# A Two-Helix Minibinder Against a Ketosteroid Isomerase-Like Protein

A lysine projects from one strand of the target, a ketosteroid isomerase-like protein, offering a partner both a hydrocarbon stem and a charged tip. Beside it stretches a sheet whose exposed face mixes aliphatic side chains with hydroxyl and acidic groups. The binder, 63 residues long, lays two helices and their connecting loop across this surface.

Target sequence: MSGRPIRRSLMGSGVLLAAMAIGWPAQAAFAGHMQPLHEKKHDAKRQVEALEEQWRQAQLAGDVAAMDKLLSDDYIGISMTGQVNTKMQQLDRMRTRKFVLTKLDLGEMQVKLVGSIAIVTSRAQVEGTNEGVAVQGTYRYTRVYQRLPSGGWKITSFEATRVPGSRDPGNHDAAAPKAASSAPQDGPS

Starting binder sequence: PSPEIRRLIREHRAARAEFNRPVNDYFELGGDDDDPAVERHFAEKFDAVFVAQHKLKAAIDRS

A model of the two together, with the target as the first chain:
Amino acid sequence: MSGRPIRRSLMGSGVLLAAMAIGWPAQAAFAGHMQPLHEKKHDAKRQVEALEEQWRQAQLAGDVAAMDKLLSDDYIGISMTGQVNTKMQQLDRMRTRKFVLTKLDLGEMQVKLVGSIAIVTSRAQVEGTNEGVAVQGTYRYTRVYQRLPSGGWKITSFEATRVPGSRDPGNHDAAAPKAASSAPQDGPS
Amino acid sequence: PSPEIRRLIREHRAARAEFNRPVNDYFELGGDDDDPAVERHFAEKFDAVFVAQHKLKAAIDRS
Repeated sequence: MSGRPIRRSLMGSGVLLAAMAIGWPAQAAFAGHMQPLHEKKHDAKRQVEALEEQWRQAQLAGDVAAMDKLLSDDYIGISMTGQVNTKMQQLDRMRTRKFVLTKLDLGEMQVKLVGSIAIVTSRAQVEGTNEGVAVQGTYRYTRVYQRLPSGGWKITSFEATRVPGSRDPGNHDAAAPKAASSAPQDGPS
Repeated sequence: PSPEIRRLIREHRAARAEFNRPVNDYFELGGDDDDPAVERHFAEKFDAVFVAQHKLKAAIDRS
């Protein structure tokens, strides 16, 4: 009995879509076609970078419709304070203005492609409010995009995280580690 | 949140922690996008994140 291989890998609806996209064949061909995978990765990275800018603009504008298009239905985001938001919760907080950012400057953005997902890390300088509490400071985050069978991408996961390798992560007198004590830092999501 | 949702949050965060473990080393050391070992790690660990995430979302949606 072959059992249920799909169950074991249990990739869900998004993973099933990703499994179809993972099979995106690198065309093995003559020398001109021996670079299609590398060119596809370059194009995909540029596409994801553009989507990250669209996310930044949507968050700053409070543009719920734009954010709705960017977020996958299976989205989960985790803020610095450990607050968990589904897509519906994230959109509702934006719609009701419970989460508002007035500054969201990104730097040190890097994109890693892994099969059907893209991992974005970035440094964000933010100002705004979350449920009446001021949010300001510098955060690092990881966002995961998942490729759709249509060739587009949607955000499926977000976590504000501290990126090791900053100058002084063990002593919180440096850039922002104590500000990342998480209580006031509900990061960009 | 319910005890079930709190447990699923912990499981989701644990899966994310395993997924994130090499992220800083890879990105700061200029890792090769085509390294099969790096690609295998993220693919395997994201599968765990994806499963935990779907369980958590389903529980939240039922609440």

All structures and outcomes described here are computed predictions about the interface, not measurements. Each design is made from the running best, initially the starting binder, and compared with it.

## The ends of the helices

The first design changes Val23 to Met and Phe27 to Ile, late in helix 1, and the predicted verdict is an impaired binder. Phe27 lies against target Gln110, Thr121 and the projecting lysine, Lys112, whereas isoleucine reaches only Thr121. Met23 trades valine's glancing contact with Thr121 for packing against target Ile119, and binder Tyr26 stops packing against Lys112. Uncovering the lysine may account for the loss, though the two mutations cannot be separated. Neither is kept.

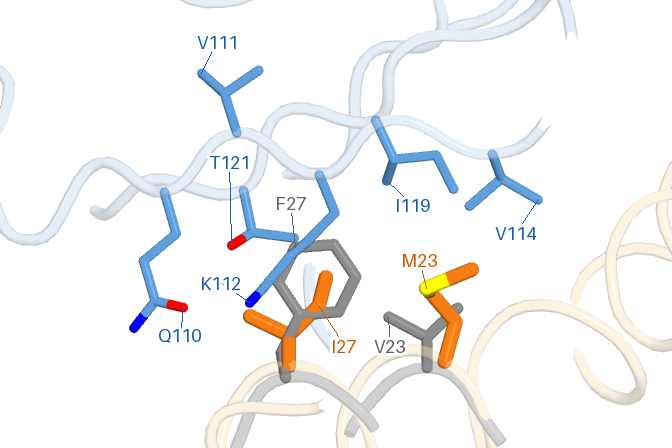
Phe27 to Ile and Val23 to Met near target Gln110, Lys112, Ile119 and Thr121, with old side chains gray, new ones orange and target residues blue. Each close-up shows one of several predicted models, with close polar atoms joined by dashes; the text follows the consensus of the predictions, so the two can differ.

Modeled next are His12 to Tyr in helix 1 and Ile60 to Thr near the end of helix 2, and they appear to impair binding severely. Tyrosine rests on target Ile76 and Ile78 as histidine does, and threonine keeps isoleucine's contact with target Thr86. The contacts leave the loss unexplained, and the pair is dropped.

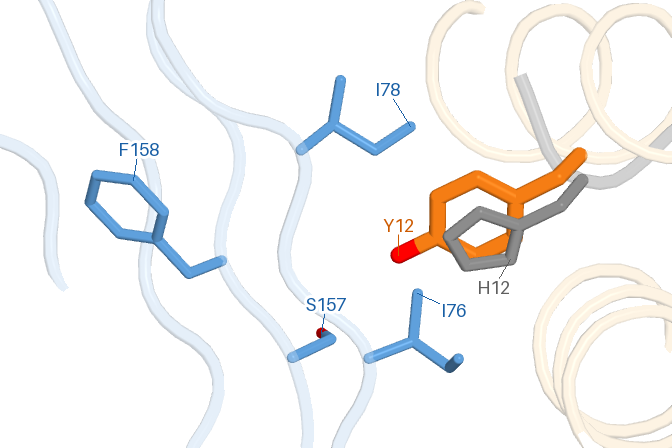
His12 to Tyr beside target Ile76 and Ile78.

Carrying Ile60 to Glu alone, the binder is predicted to be weaker than the running best. Glutamate still touches target Thr86 and adds a hydrogen bond to target Gln89, while binder Arg16 gains one to the backbone of target Thr142. Along helix 2, however, Gln53 and His54 lose hydrogen bonds to target Thr156 and Asp74, respectively, and Lys57 leaves target Asp73. A nonpolar residue at position 60 may seat this helix better, and isoleucine stays.

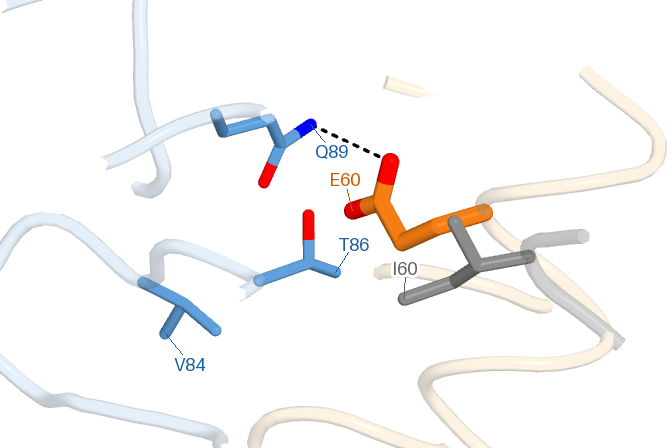
Ile60 to Glu near target Val84, Thr86 and Gln89.

## The middle of the interface

In comparison to the running best, the binder with Asp47 changed to Tyr shows essentially no change in predicted affinity. Neither side chain at this helix 2 position holds a lasting contact with the target, which probably explains the indifference. The binder shifts, bringing its Glu39 against target Gly115 and breaking the hydrogen bond from its His54 to target Asp74. The mutation is not retained.

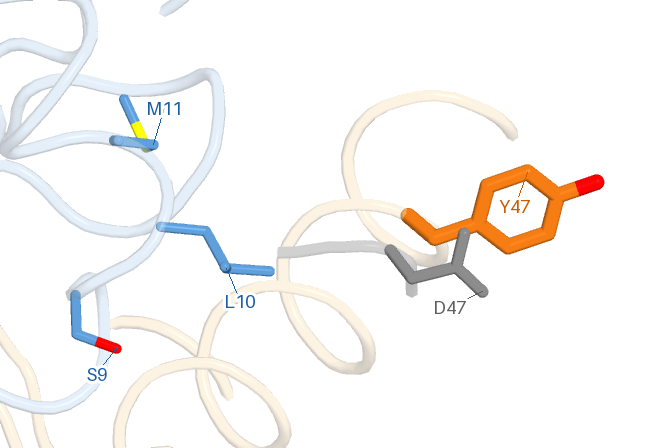
Asp47 to Tyr, shown with target Ser9, Leu10 and Met11.

The expectation for Phe19 to Met together with His54 to Phe is that binding weakens greatly. From helix 1, Phe19 covers a hydrophobic patch of target Ile117, Ile119 and Val144; methionine only grazes the latter two. On helix 2, Phe54 gives up histidine's packing and hydrogen bond with target Asp74. The binder moves, gaining two salt bridges but losing contacts made by its His12, Asn20 and Phe46. A broad, rigid ring plausibly suits the patch better than a flexible chain, although either mutation could contribute. Both are set aside.

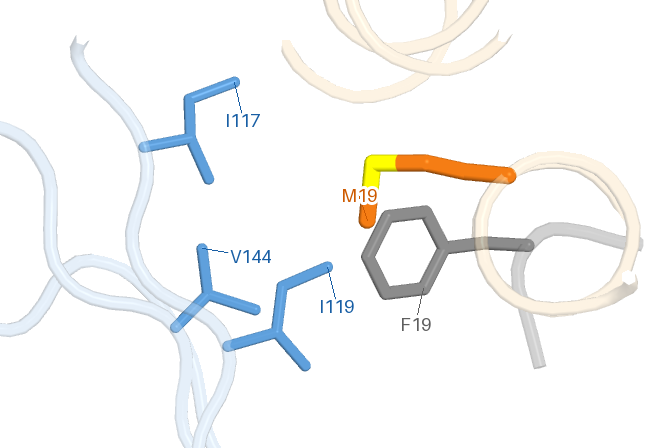
Phe19 to Met over target Ile117, Ile119 and Val144.

## Beside target Lys112

Computed affinity after changing Glu39 to Asn stands above that of the running best. Early in helix 2, the glutamate merely brushes target Val114 and Gly115. Asparagine instead forms a hydrogen bond to target Lys112, and binder Phe42 now packs against the same lysine. The short, neutral amide seems better placed to meet it than the longer carboxylate, despite the latter's complementary charge. The hydrogen bond between binder His54 and target Asp74 disappears again, suggesting that it is dispensable. This design becomes the running best.

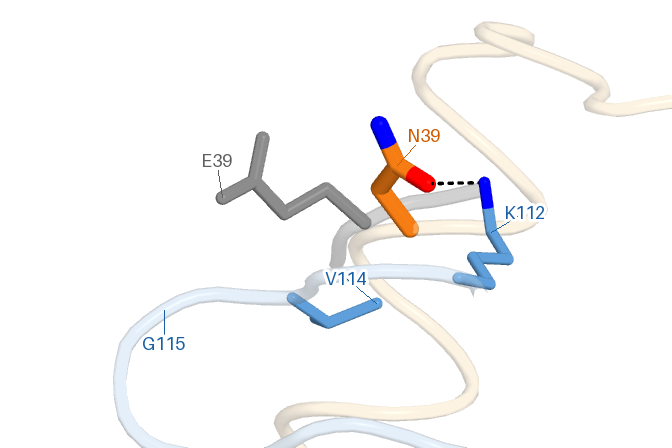
Glu39 to Asn near target Lys112, Val114 and Gly115.

## Polar groups along the sheet

For Gln53 to Val, in helix 2, the computed verdict is a greatly impaired binder. Glutamine lies on target Ile76 while its amide forms hydrogen bonds to target Ser157 and the backbones of target Asp74 and Thr156. The valine design yields no reliable bound structure, so its contacts are unknown, but a short hydrocarbon side chain cannot supply those bonds. Gln53 stays.

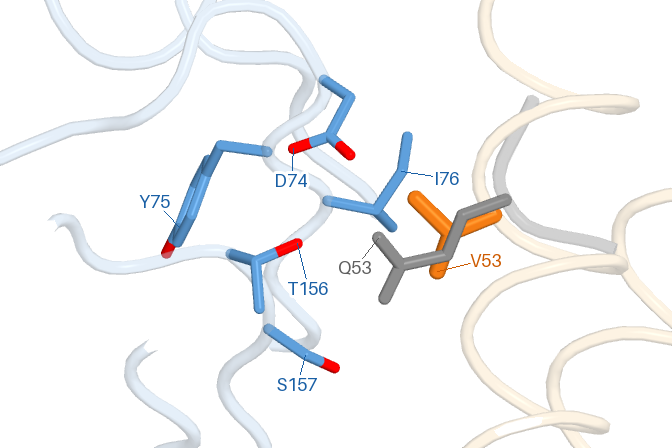
Gln53 to Val, with the variant laid onto the earlier design's pose, among target Asp74, Ile76, Thr156 and Ser157.

When Asn20 to Tyr is modeled in helix 1, it appears to impair binding sharply. Asparagine forms a hydrogen bond to target Glu159. Tyrosine replaces this with packing against target Thr142 and Glu159 and a hydrogen bond to target Ser157, and binder Phe27 gains target Val111. These additions give no clear reason for the loss; perhaps covering a carboxylate while removing its partner is costly. Asn20 is retained.

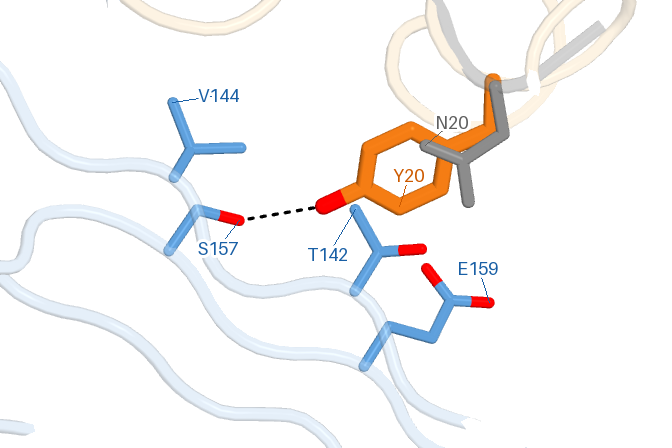
Asn20 to Tyr near target Thr142, Val144, Ser157 and Glu159.

Carrying Arg13 to Lys and Val23 to Glu, both in helix 1, the binder is expected to be far weaker than the running best. Arg13 donates a hydrogen bond to the backbone of target Gly82, and Val23 sits just within reach of target Thr121 and Thr142. The variant cannot be placed on the target with confidence. Lysine may miss the backbone bond, or glutamate may bring charge too near the hydrophobic patch, but both explanations are conjecture. Neither mutation is kept.

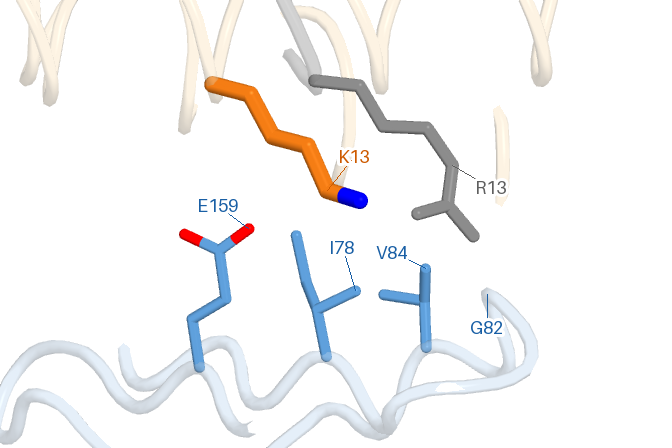
Arg13 to Lys near target Ile78, Gly82, Val84 and Glu159.

## The aromatic cluster around target Lys112

Compared with the running best, the binder with Tyr26 changed to Phe and Phe42 to Ile shows a gain in predicted affinity. Phe26 keeps the packing against target Lys112 without tyrosine's hydroxyl. Ile42 retains target Lys112 and Val114 but releases Ile119, which binder Val23 now takes up. Binder Phe27 also gains target Val111, and binder Phe46 gains target Ser157. Trimming these side chains may let their neighbors settle closer to the sheet, though the credit belongs to the pair. Both join Asn39 in the new running best.

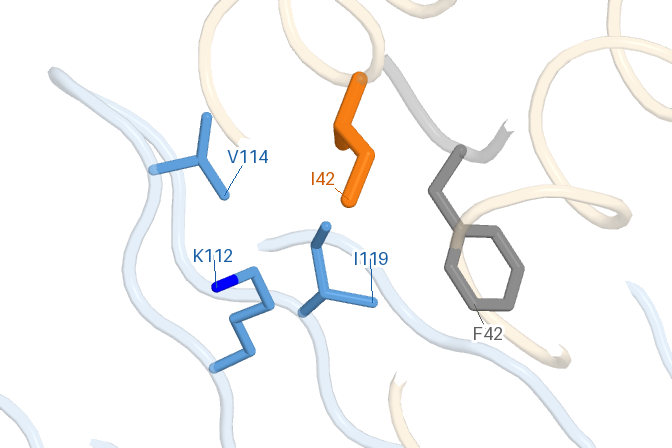
Phe42 to Ile beside target Lys112, Val114 and Ile119.

The expectation for Phe27 to Val with Pro36 to Ile is that binding stays about the same. Valine keeps target Gln110 and Thr121 but loses Val111 and Lys112, and binder His54 slips off target Asp74. Position 36, at the start of helix 2, makes no persistent target contact in either form. The ring at position 27 thus seems inessential in this setting, a caution against blaming the earlier loss on Ile27 alone. The running best is unchanged.

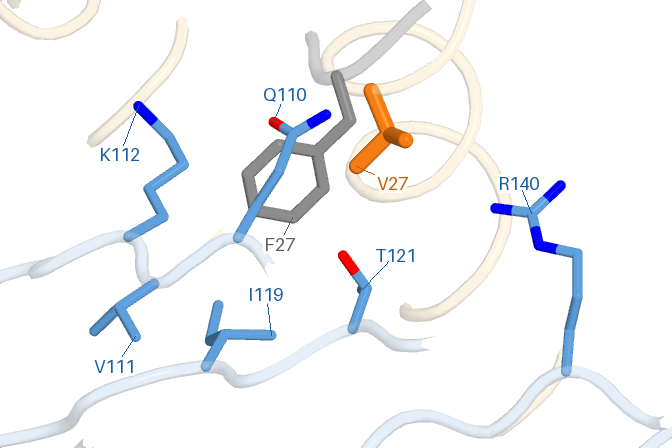
Phe27 to Val near target Gln110, Val111, Lys112 and Thr121.

## Between target Asp74 and Ser157

Modeled affinity after changing Gln53 to Phe and Lys57 to His stands far below that of the running best. Phe53 leans on target Asp74 and Ile76 with none of glutamine's hydrogen bonds, and His57 only skims target Asp73, Asp74 and Ile76, where lysine packs against both aspartates. The binder shifts, its Phe46 leaving target Thr156 and Ser157 and its His54 leaving Asp74. The lost hydrogen bonds are a likely part of the cost, and the pair is discarded.

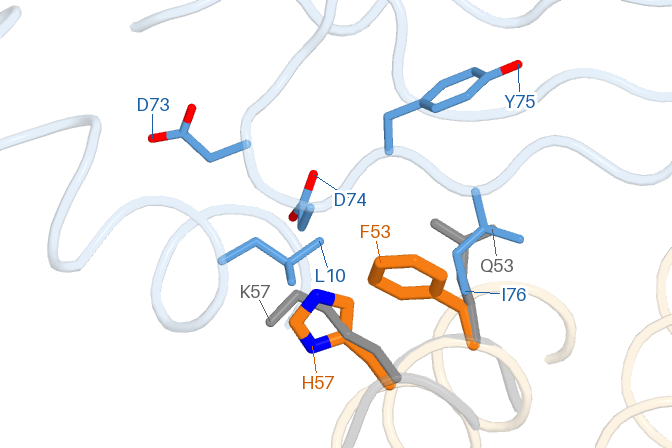
Gln53 to Phe and Lys57 to His, with the old binder laid onto the new pose, near target Asp73, Asp74 and Ile76.

For Arg13 to Glu with Gln53 to His, the predicted verdict is an impaired binder. Glu13 loses arginine's hold on target Gly82 and scarcely reaches target Ile78. His53 preserves the packing on target Ile76 and the bond to the Asp74 backbone, but not the bonds to Thr156 and Ser157. Binder His12 and Phe46 also lose packing. Histidine's partial imitation of the amide may explain why the decline is less steep than in the preceding design. Neither mutation is carried forward.

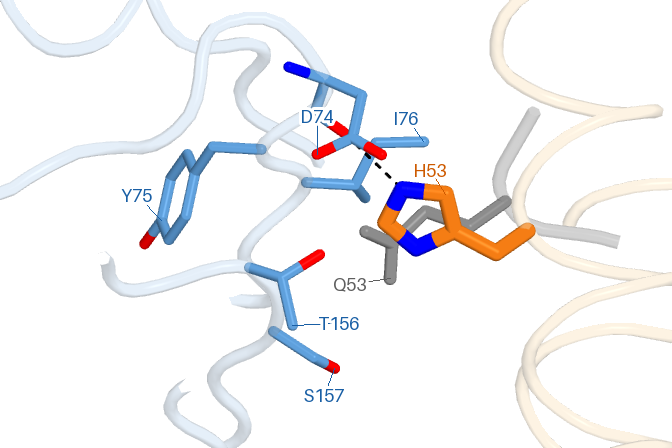
Gln53 to His among target Asp74, Ile76, Thr156 and Ser157.

Modeled in this case are Pro36 to Trp and Gln53 to Val, which appear to impair binding greatly. Tryptophan, like proline, finds no steady partner on the target. In a shifted pose, Val53 touches only target Ile76, and binder Phe46 loses target Ser157. Since valine alone produces a large predicted loss in the earlier background, the missing amide is the likelier cause. The running best stands.

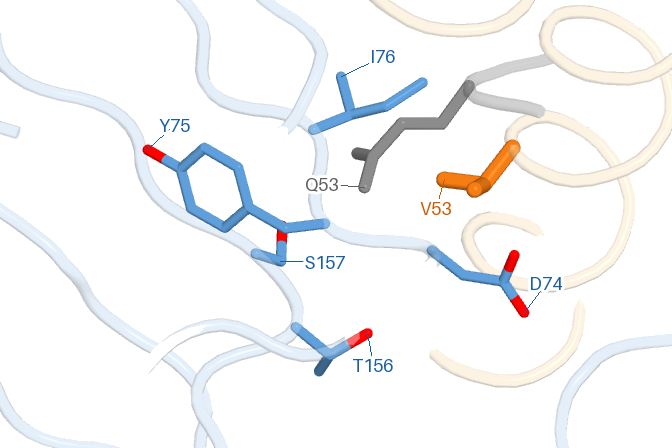
Gln53 to Val beside target Asp74, Ile76, Thr156 and Ser157.

Carrying Gln53 to Tyr, the binder is predicted to be much weaker than the running best. The ring rests against target Asp74 and Ile76, but its hydroxyl recovers none of the hydrogen bonds. Binder Ile42 loses target Val114, and binder Phe46 loses target Thr156 and Ser157. A polar group apparently helps here only at a suitable distance and angle, and tyrosine is not adopted.

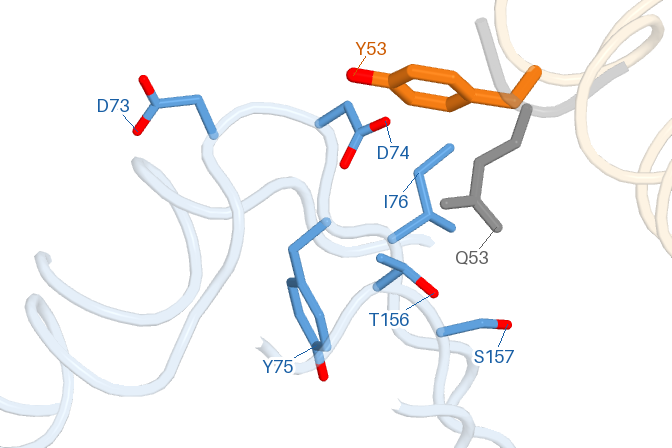
Gln53 to Tyr near target Asp73, Asp74, Ile76, Thr156 and Ser157.

In comparison to the running best, the binder with only Gln53 changed to Phe shows a large loss of predicted affinity. Phenylalanine spreads over target Asp74, Tyr75 and Ile76, but the amide's hydrogen bonds vanish. So do binder Arg13's bond to target Gly82 and binder Phe46's packing on target Thr156 and Ser157. The ring is therefore costly even without His57, suggesting that nonpolar contact cannot replace this polar network. Glutamine remains.

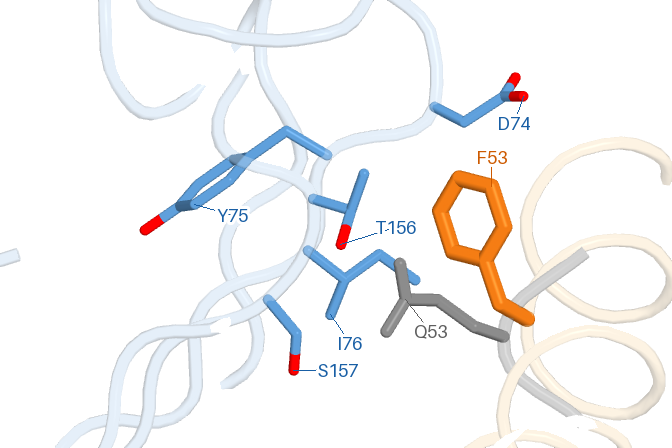
Gln53 to Phe among target Asp74, Tyr75, Ile76, Thr156 and Ser157.

## The interface as a whole

The best design overall carries Tyr26 to Phe, Glu39 to Asn and Phe42 to Ile, all in contact with target Lys112. Its interface is modeled with confidence, and it is predicted to bind far better than the starting binder.

Final binder sequence: PSPEIRRLIREHRAARAEFNRPVNDFFELGGDDDDPAVNRHIAEKFDAVFVAQHKLKAAIDRS

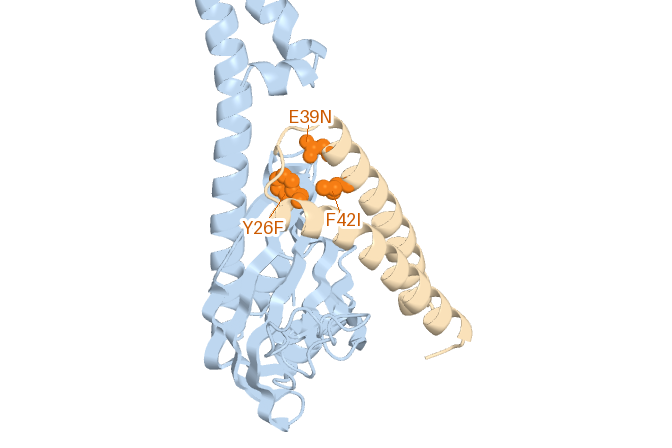
The whole final complex, with the target pale blue, the binder pale orange and the mutated side chains Phe26, Asn39 and Ile42 as orange spheres.

The predictions favor well-placed amides on the binder. The clearest case is Gln53, which links target Ser157 and the backbones of Asp74 and Thr156; every design replacing it with valine, histidine, phenylalanine or tyrosine ranks lower. Asparagine is preferred to tyrosine at position 20, facing target Glu159, and to glutamate at position 39, facing target Lys112.

Around that lysine they favor the nonpolar pair Phe26 and Ile42, while the binder's loop aspartates 32 to 34, untested here, pair with target Arg4, Lys41, Lys45 and Lys112. Binder Phe19 and Phe46 cover the hydrophobic patch, His12 and Arg13 hold the strands bearing target Ile76 and Gly82, and Arg16 forms a salt bridge with Glu159. Support for positions 12, 13 and 19 comes only from paired mutations, and for 16 and 46 only from contacts.

Binder position 47 appears tolerant, as do 27 and 36 when changed together to valine and isoleucine. The predictions discourage glutamate in place of Ile60 and, above all, exchanging a hydrogen-bonded amide for a ring or an aliphatic side chain, even when the replacement touches more of the target.